Student: The target is a HIRAN domain-containing protein from Microbacteriaceae: MWPFKRRRAASSVPVGAVDLRGLESTRVRVKGTAHYVAQELRESMGGPVYVLRREPGNPHDGWALAVWWGEQRVGYVSAAKAAALSPLLDRVGDTFVVSGMGAYTNSTRLWVDLPKVPALRAFVGSRSVGGSSTF

The starting design is a 67-residue minibinder: NEPYYTEEEREEDRYDDELREAAKRLAKRLLGGDKSAVGELTKEFLSRHEQDDAKEEFLAFVRRLLQ

Here is the predicted structure of the unmutated complex.
């Protein structure tokens, strides 16, 4: 309970991150968590806020979209969702804040709220015009 | 990968696998010059999958394969 490092890690947002939490979204499972989070720690990982990080240099997929909780990578967005979202995300940044859900009773799954494509497209368009939206 | 797979996780993995295979089939048809395949194969994929943004994700992955 004290110290409150996990609360700070869960609430820590990188400088310059683009906040997506206001956008209409779909809650999806974080992929590959078994590779990044030790099994005995999975029930203590995750929380209501995650960071998505673009990995354009990923040798397996240039559209890769990593999921971080605090200072720890916990997995990835699925390849198909990353292919749809990452080209839009690249227009506004490389680090993003989303809501989600961590492990809970009888579950070690981590969940993130990804913007729906139309909502993200509108968000990106409004920022690209540098002023009021004309759409 | 790990032993805690649930039915929801199996469905997500199945969707991901089927999307990739269907997108490869469409990409092959497009590289062969058959542009009419877009409508046909997109409708076929969506007839089996009702996930949010399924069409957007499918077509985005096809475009990725054609890069």
């Amino acid at each position: 309970m004290w110290p409150f490092k996990r609360r700070r890690a869960a609430s820590s947002v990188p400088v310059g991150a683009v906040d997506l939490r206001g956008l209409e979204s779909t809650r999806v499972r974080v992929k590959g968590t078994a590779h990044y989070v030790a099994q005995e720690l999975r029930e203590s990982m995750g929380g209501p806020v995650y960071v998505l990080r673009r990995e354009p240099g990923n040798p397996h997929d240039g559209w890769a979209l990593a999921v971080w909780w605090g200072e720890q990578r916990v997995g990835y967005v699925s390849a198909a969702k990353a292919a749809a979202l990452s080209p839009l995300l690249d227009r506004v940044g490389d680090t993003f804040v989303v809501s989600g859900m961590g492990a809970y009773t009888n579950s070690t799954r981590l969940w993130v709220d990804l913007p729906k494509v139309p909502a993200l497209r509108a968000f990106v368009g409004s920022r690209s015009v540098g002023g009021s939206s004309t759409f | 990968n790990e032993p805690y797979y649930t039915e929801e996780e199996r469905e997500e993995d199945r969707y991901d696998d089927e999307l990739r295979e269907a997108a490869k089939r469409l990409a092959k048809r497009l590289l062969g010059g058959d542009k009419s395949a877009v409508g046909e194969l997109t409708k076929e994929f969506l007839s089996r999958h009702e996930q949010d943004d399924a069409k957007e994700e499918f077509l985005a992955f096809v475009r990725r394969l054609l890069q």

How does it sit?

Tutor: Every structure and binding outcome here is computed rather than measured. In the binder's first helix, acidic E9, E12, D13 and D16 face the target's basic R29, K31 and R109. Its third helix lies against the target's A80, K81, A83 and A84 and reaches D61, while the preceding loop meets target K116 and V117.

Student: In the first helix, E12 forms a salt bridge with target R29. What does the mutation E12L do?

Tutor: It is predicted to weaken binding, so the starting design stays. No reliable binding arrangement emerges, perhaps because leucine cannot pair with arginine's charge.

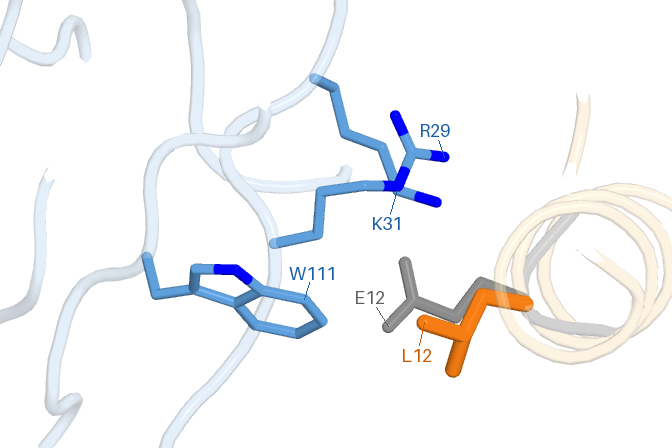
E12L is overlaid on the earlier pose near target R29, K31 and W111, with the old side chain gray, the new orange and target residues blue. Throughout, dashed lines are the polar contacts of just the one model drawn; a bond that most other predictions lack is treated as absent in the text.

Student: What about Y5E, D16E and F61Y together? Loop residue Y5 has no steady partner, D16 pairs with target K31, and third-helix F61 grazes target A79, A80 and A83.

Tutor: Predicted binding is greatly improved, making this the best design so far and the base for further mutations. E5 pairs with target R29, E16 hydrogen-bonds to target S78, and Y61 rests against target A79 and A80. Each could help, but this design cannot separate them.

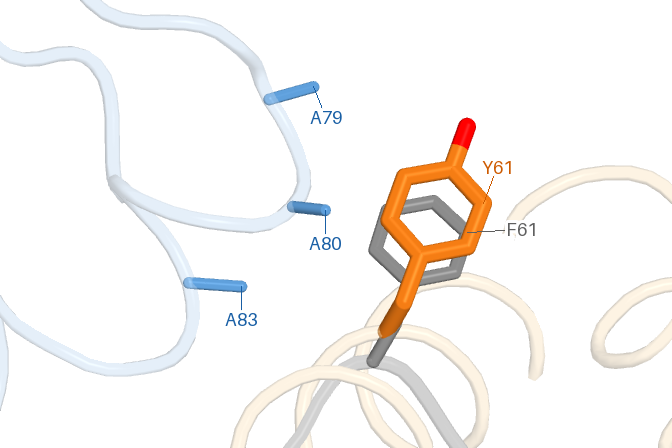
F61Y is shown with target A79, A80 and A83.

Student: L19, in the first helix, rests on target A80. How does L19M fare?

Tutor: It underperforms badly in silico, so L19 stays. Methionine still meets A80, and binder E57 gains contact with target A84, so the contacts don't explain the drop.

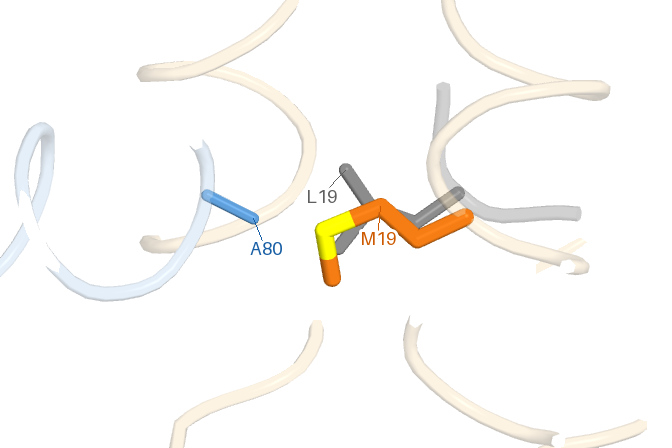
L19M is shown with target A80.

Student: And E9H, E56R and E57R? E9 pairs with target R29 and touches W111; in the third helix, E56 touches target V117 and E57 pairs with target K81.

Tutor: Predicted binding is greatly reduced, with no dependable placement. Removing acids and adding arginines probably suits this basic surface poorly, though no single mutation can be blamed.

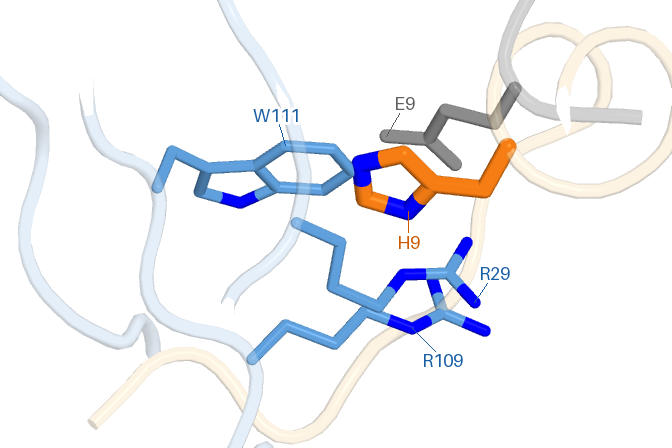
E9H is overlaid on the earlier pose near target R29, R109 and W111.

Student: What of E2W, P3Q and E12F? Loop residues E2 and P3 skim target R109, E2 also skims target S107, and E12 now just brushes target V28.

Tutor: Together they are predicted to weaken binding sharply, and the binder's position becomes uncertain. Trading acids for bulky aromatics may cost charge attraction even where direct contact is light.

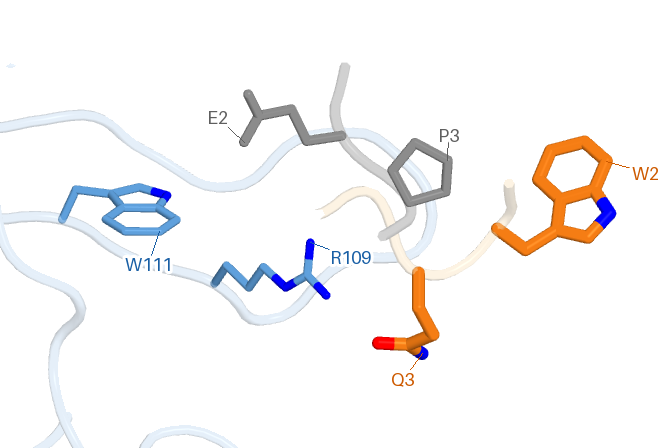
E2W and P3Q are overlaid on the earlier pose near target R109 and W111.

Student: Suppose the third helix takes E56H, E57R and Y61F, where it touches the target's V117, K81, and A79 and A80, respectively?

Tutor: That design underperforms by a wide margin in silico and has no convincing fit. Arginine may repel target K81, but the other mutations could contribute too.

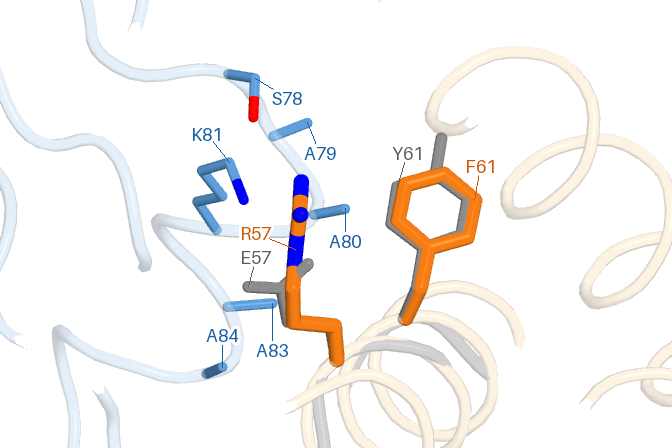
E57R and Y61F are overlaid on the earlier pose near target A79, A80, K81 and A84.

Student: Loop residue D53 lies against target K116 and V117, hydrogen-bonding to the latter's backbone. What happens with D53E?

Tutor: Predicted binding is much reduced. Glutamate keeps the same contacts, so they offer no explanation; possibly the longer side chain makes them at a cost in strain.

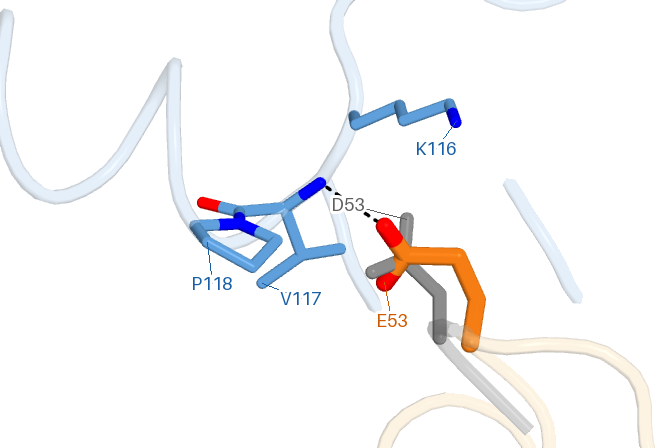
D53E is shown with target K116, V117 and P118.

Student: What does L19Y do at the leucine resting on target A80?

Tutor: It is predicted to weaken binding greatly, leaving no trustworthy arrangement. Since methionine also loses, this spot may favor leucine's compact, branched shape.

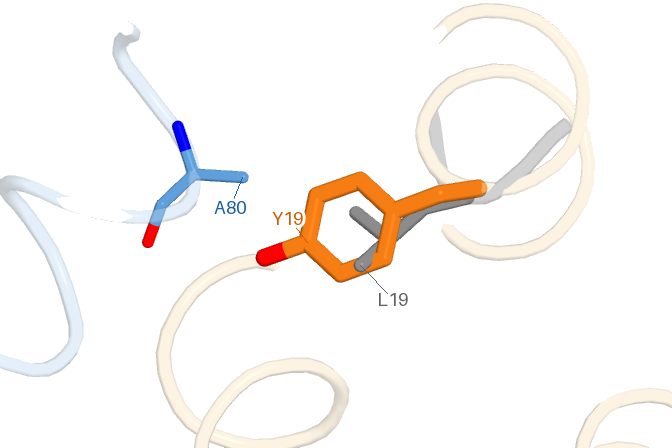
L19Y is overlaid on the earlier pose near target A80.

Student: And P3E, at the proline that grazes target R109?

Tutor: Predicted binding is essentially unchanged, so P3 stays. Glutamate pairs with R109, touches target S107 and hydrogen-bonds to target T108. The cost of ordering a flexible chain end may offset those gains.

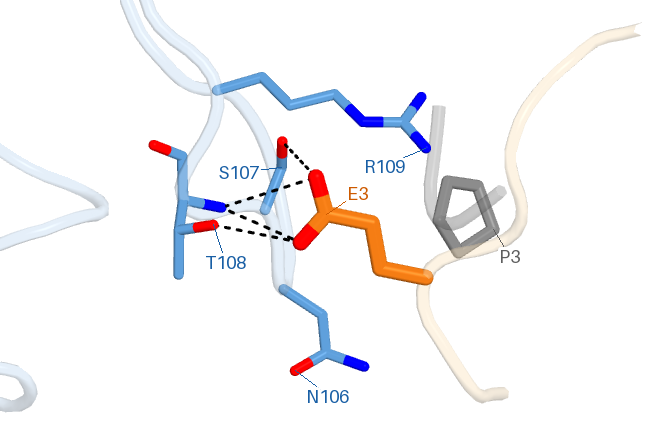
P3E is shown with target S107, T108 and R109.

Student: Y61 sits against target A79 and A80. How does Y61M compare?

Tutor: It underperforms in silico. Methionine touches both alanines, and binder E16 gains a salt bridge to target K31. A flat ring may cover this patch better than a flexible chain.

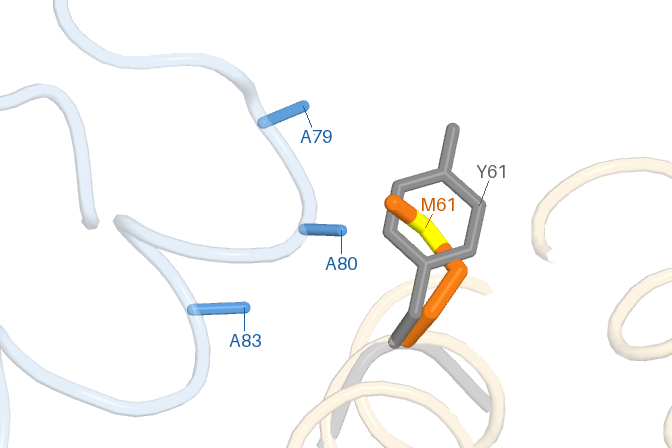
Y61M is shown with target A79, A80 and A83.

Student: What about E5K, E12G and E57F? E5 pairs with target R29, E12 brushes target V28, and E57 pairs with target K81.

Tutor: Predicted binding is reduced. K5 puts a positive charge beside R29, and G12 has no steady partner. F57 lies against target A80, K81 and A84, and binder R64 gains contact with target A83. The added packing apparently cannot make up for the lost charge pairs, and glycine may also loosen the helix.

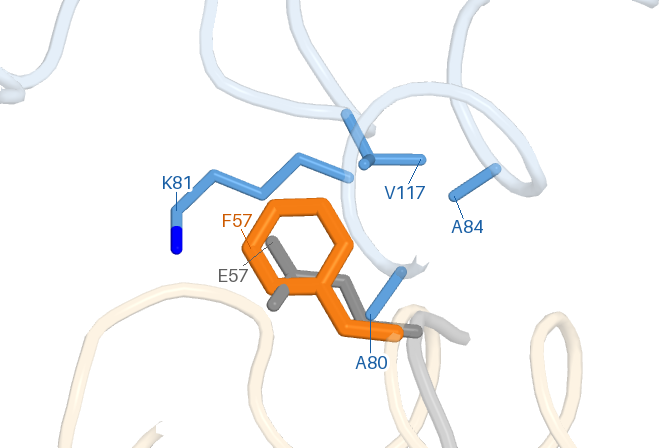
E57F is shown with target A80, K81, A84 and V117.

Student: And Y15M, R64H and Q67V? First-helix Y15 has no steady contact, third-helix R64 forms a salt bridge with target D61, and terminal Q67 skims target W63.

Tutor: The combination is predicted to weaken binding severely, and the binder cannot be placed reliably. Losing the D61 pairing is a plausible cause, though not isolated here.

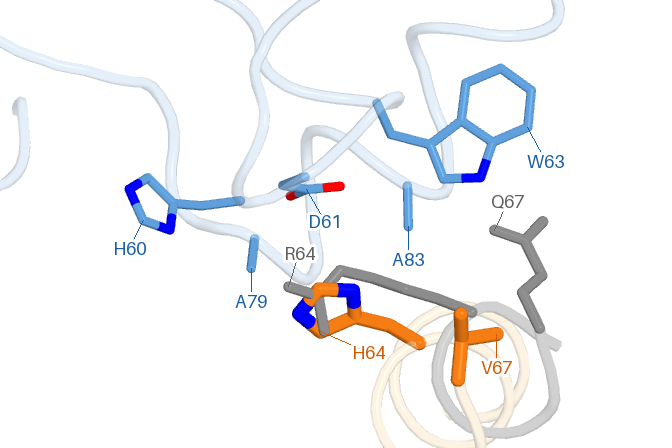
R64H and Q67V are shown with target H60, D61 and W63.

Student: What if R64, the partner of target D61, changes alone, as R64N?

Tutor: Predicted binding is greatly reduced. Asparagine touches target W63 but loses the salt bridge, suggesting that arginine's reach and charge matter.

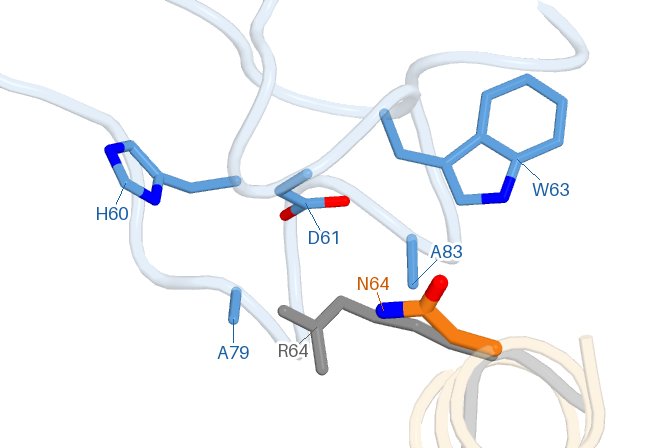
R64N is shown with target H60, D61 and W63.

Student: E16 hydrogen-bonds to target S78. What does reverting it with E16D do?

Tutor: That design underperforms heavily in silico. Aspartate pairs with target K31 instead, probably being too short for S78. This supports a real contribution from D16E to the earlier gain.

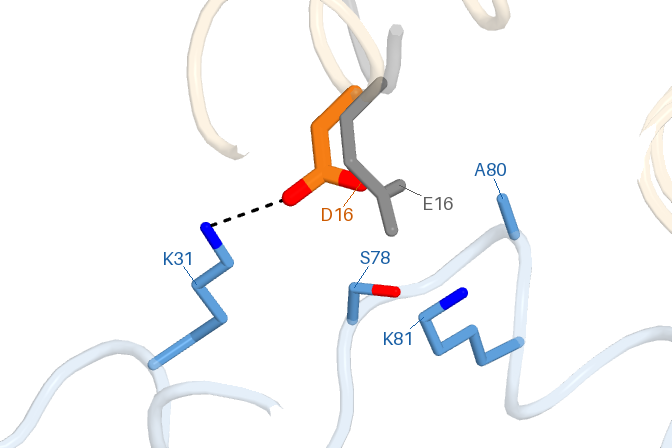
E16D is shown with target K31, S78, A80 and K81.

Student: D13, in the first helix, pairs with target R29 and K31. How about D13W?

Tutor: It is predicted to weaken binding greatly. Tryptophan finds no steady partner, and although binder E16 picks up K31, that seemingly cannot replace an acid serving both basic residues.

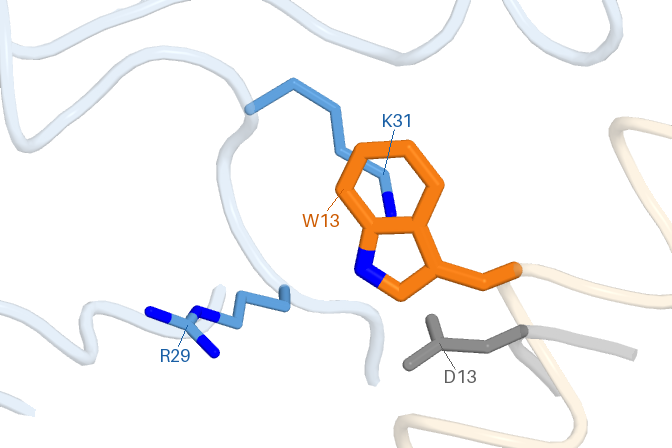
D13W is shown with target R29 and K31.

Student: Third-helix A60 nestles against target A83 and A84. What follows from A60V?

Tutor: Predicted binding is sharply reduced, with no credible docking. Valine's branched side chain probably crowds this close approach between helices.

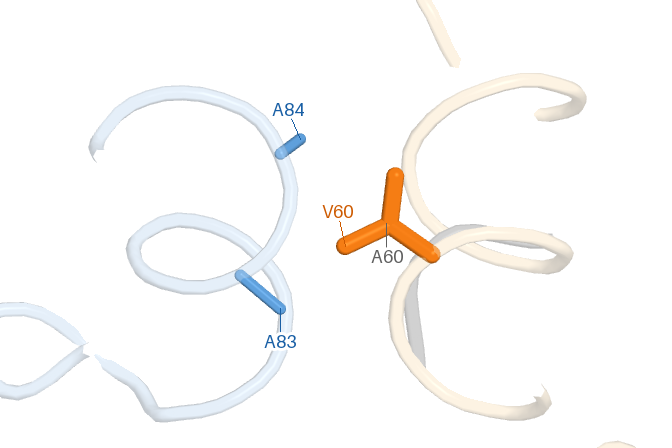
A60V is overlaid on the earlier pose near target A83 and A84.

Student: And E16S, at the glutamate bonded to target S78?

Tutor: It underperforms severely in silico, and its placement is uncertain. Serine, like aspartate, is shorter than glutamate, so reach may matter; it also gives up the charge.

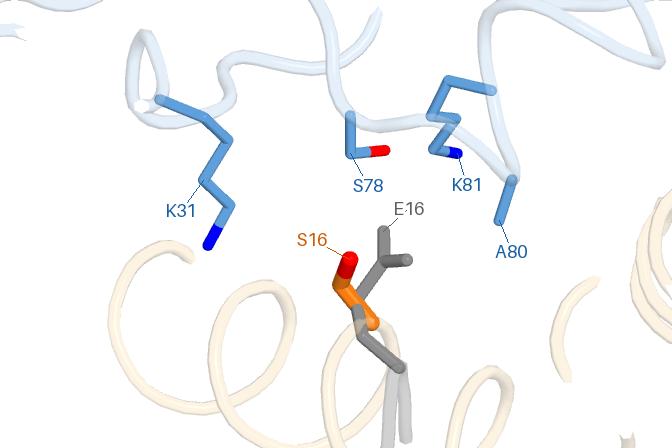
E16S is shown with target K31, S78, A80 and K81.

Student: Loop residue D52 forms a salt bridge with target K116. What does D52P do?

Tutor: It is predicted to strengthen binding and is kept in the best design so far. Proline only grazes K116, so the contacts don't explain the gain. It may stiffen the loop in a shape that suits neighboring D53.

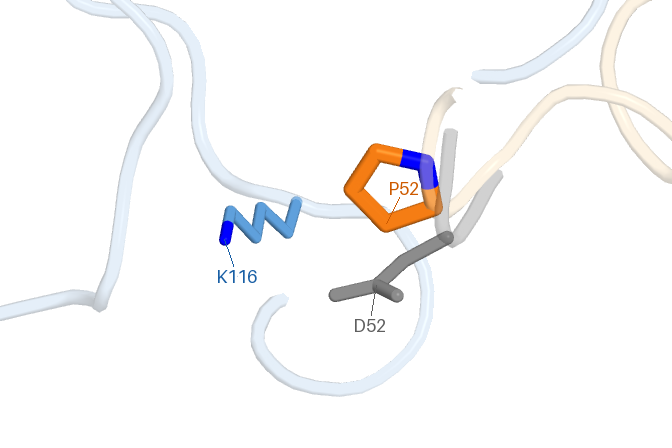
D52P is shown with target K116.

Student: T6, in the loop before the first helix, now has no steady target contact. What about T6S?

Tutor: It outperforms the best design so far in silico and is kept. Serine has no steady contact either, but binder E5 gains a hydrogen bond to target S107 and lies against S107 and R109, while binder E12 loses a salt bridge it had with target K81. The effect may be indirect, through a shift of the loop.

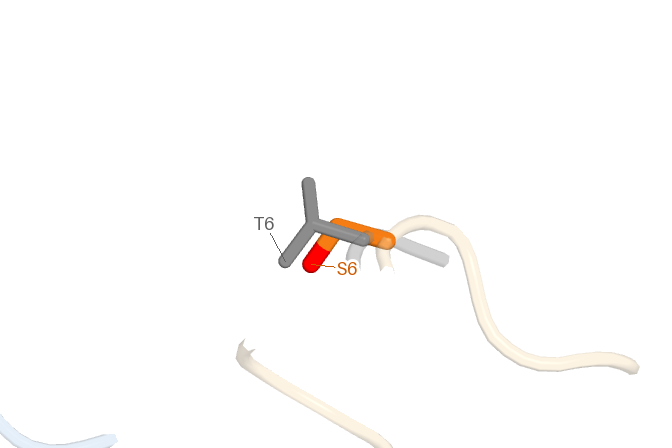
T6S is shown with the old binder overlaid on the new pose and no target residue close enough to draw.

Student: Which design is best overall?

Tutor: The one carrying Y5E, T6S, D16E, D52P and F61Y, with a confidently modelled interface and predicted binding greatly improved over the start: NEPYESEEEREEDRYEDELREAAKRLAKRLLGGDKSAVGELTKEFLSRHEQPDAKEEFLAYVRRLLQ

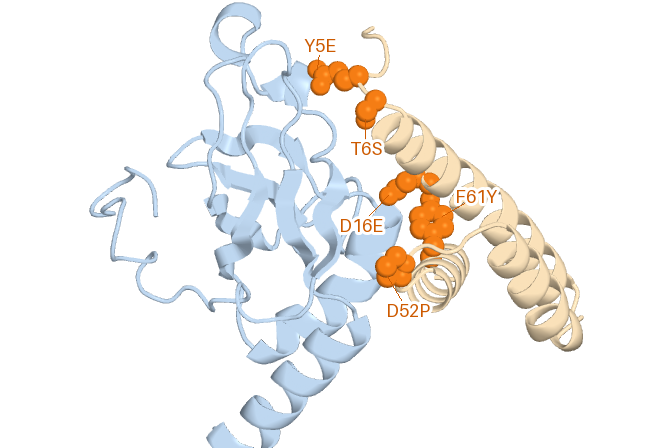
The final complex has the target pale blue, the binder pale orange, and side chains that differ from the start as orange spheres.

Student: So what does this target want from a binder?

Tutor: The predictions favor acids facing the target's R29, K31 and R109, at binder positions 5, 9, 12 and 13, with the most direct evidence for D13 and E12. They favor glutamate at 16 to reach target S78, aspartate at 53 against target V117, arginine at 64 for target D61 and, judging only from combined mutations, glutamate at 57 for target K81.

Over the target's alanine-rich helix, they prefer closely fitted shapes: leucine at 19, alanine at 60 and tyrosine at 61. In the binder's loops, they favor serine at 6 and proline at 52.

They argue against placing positive charges by the target's basic residues, swapping interface acids for hydrophobic groups, enlarging position 60, shortening 16 or lengthening 53.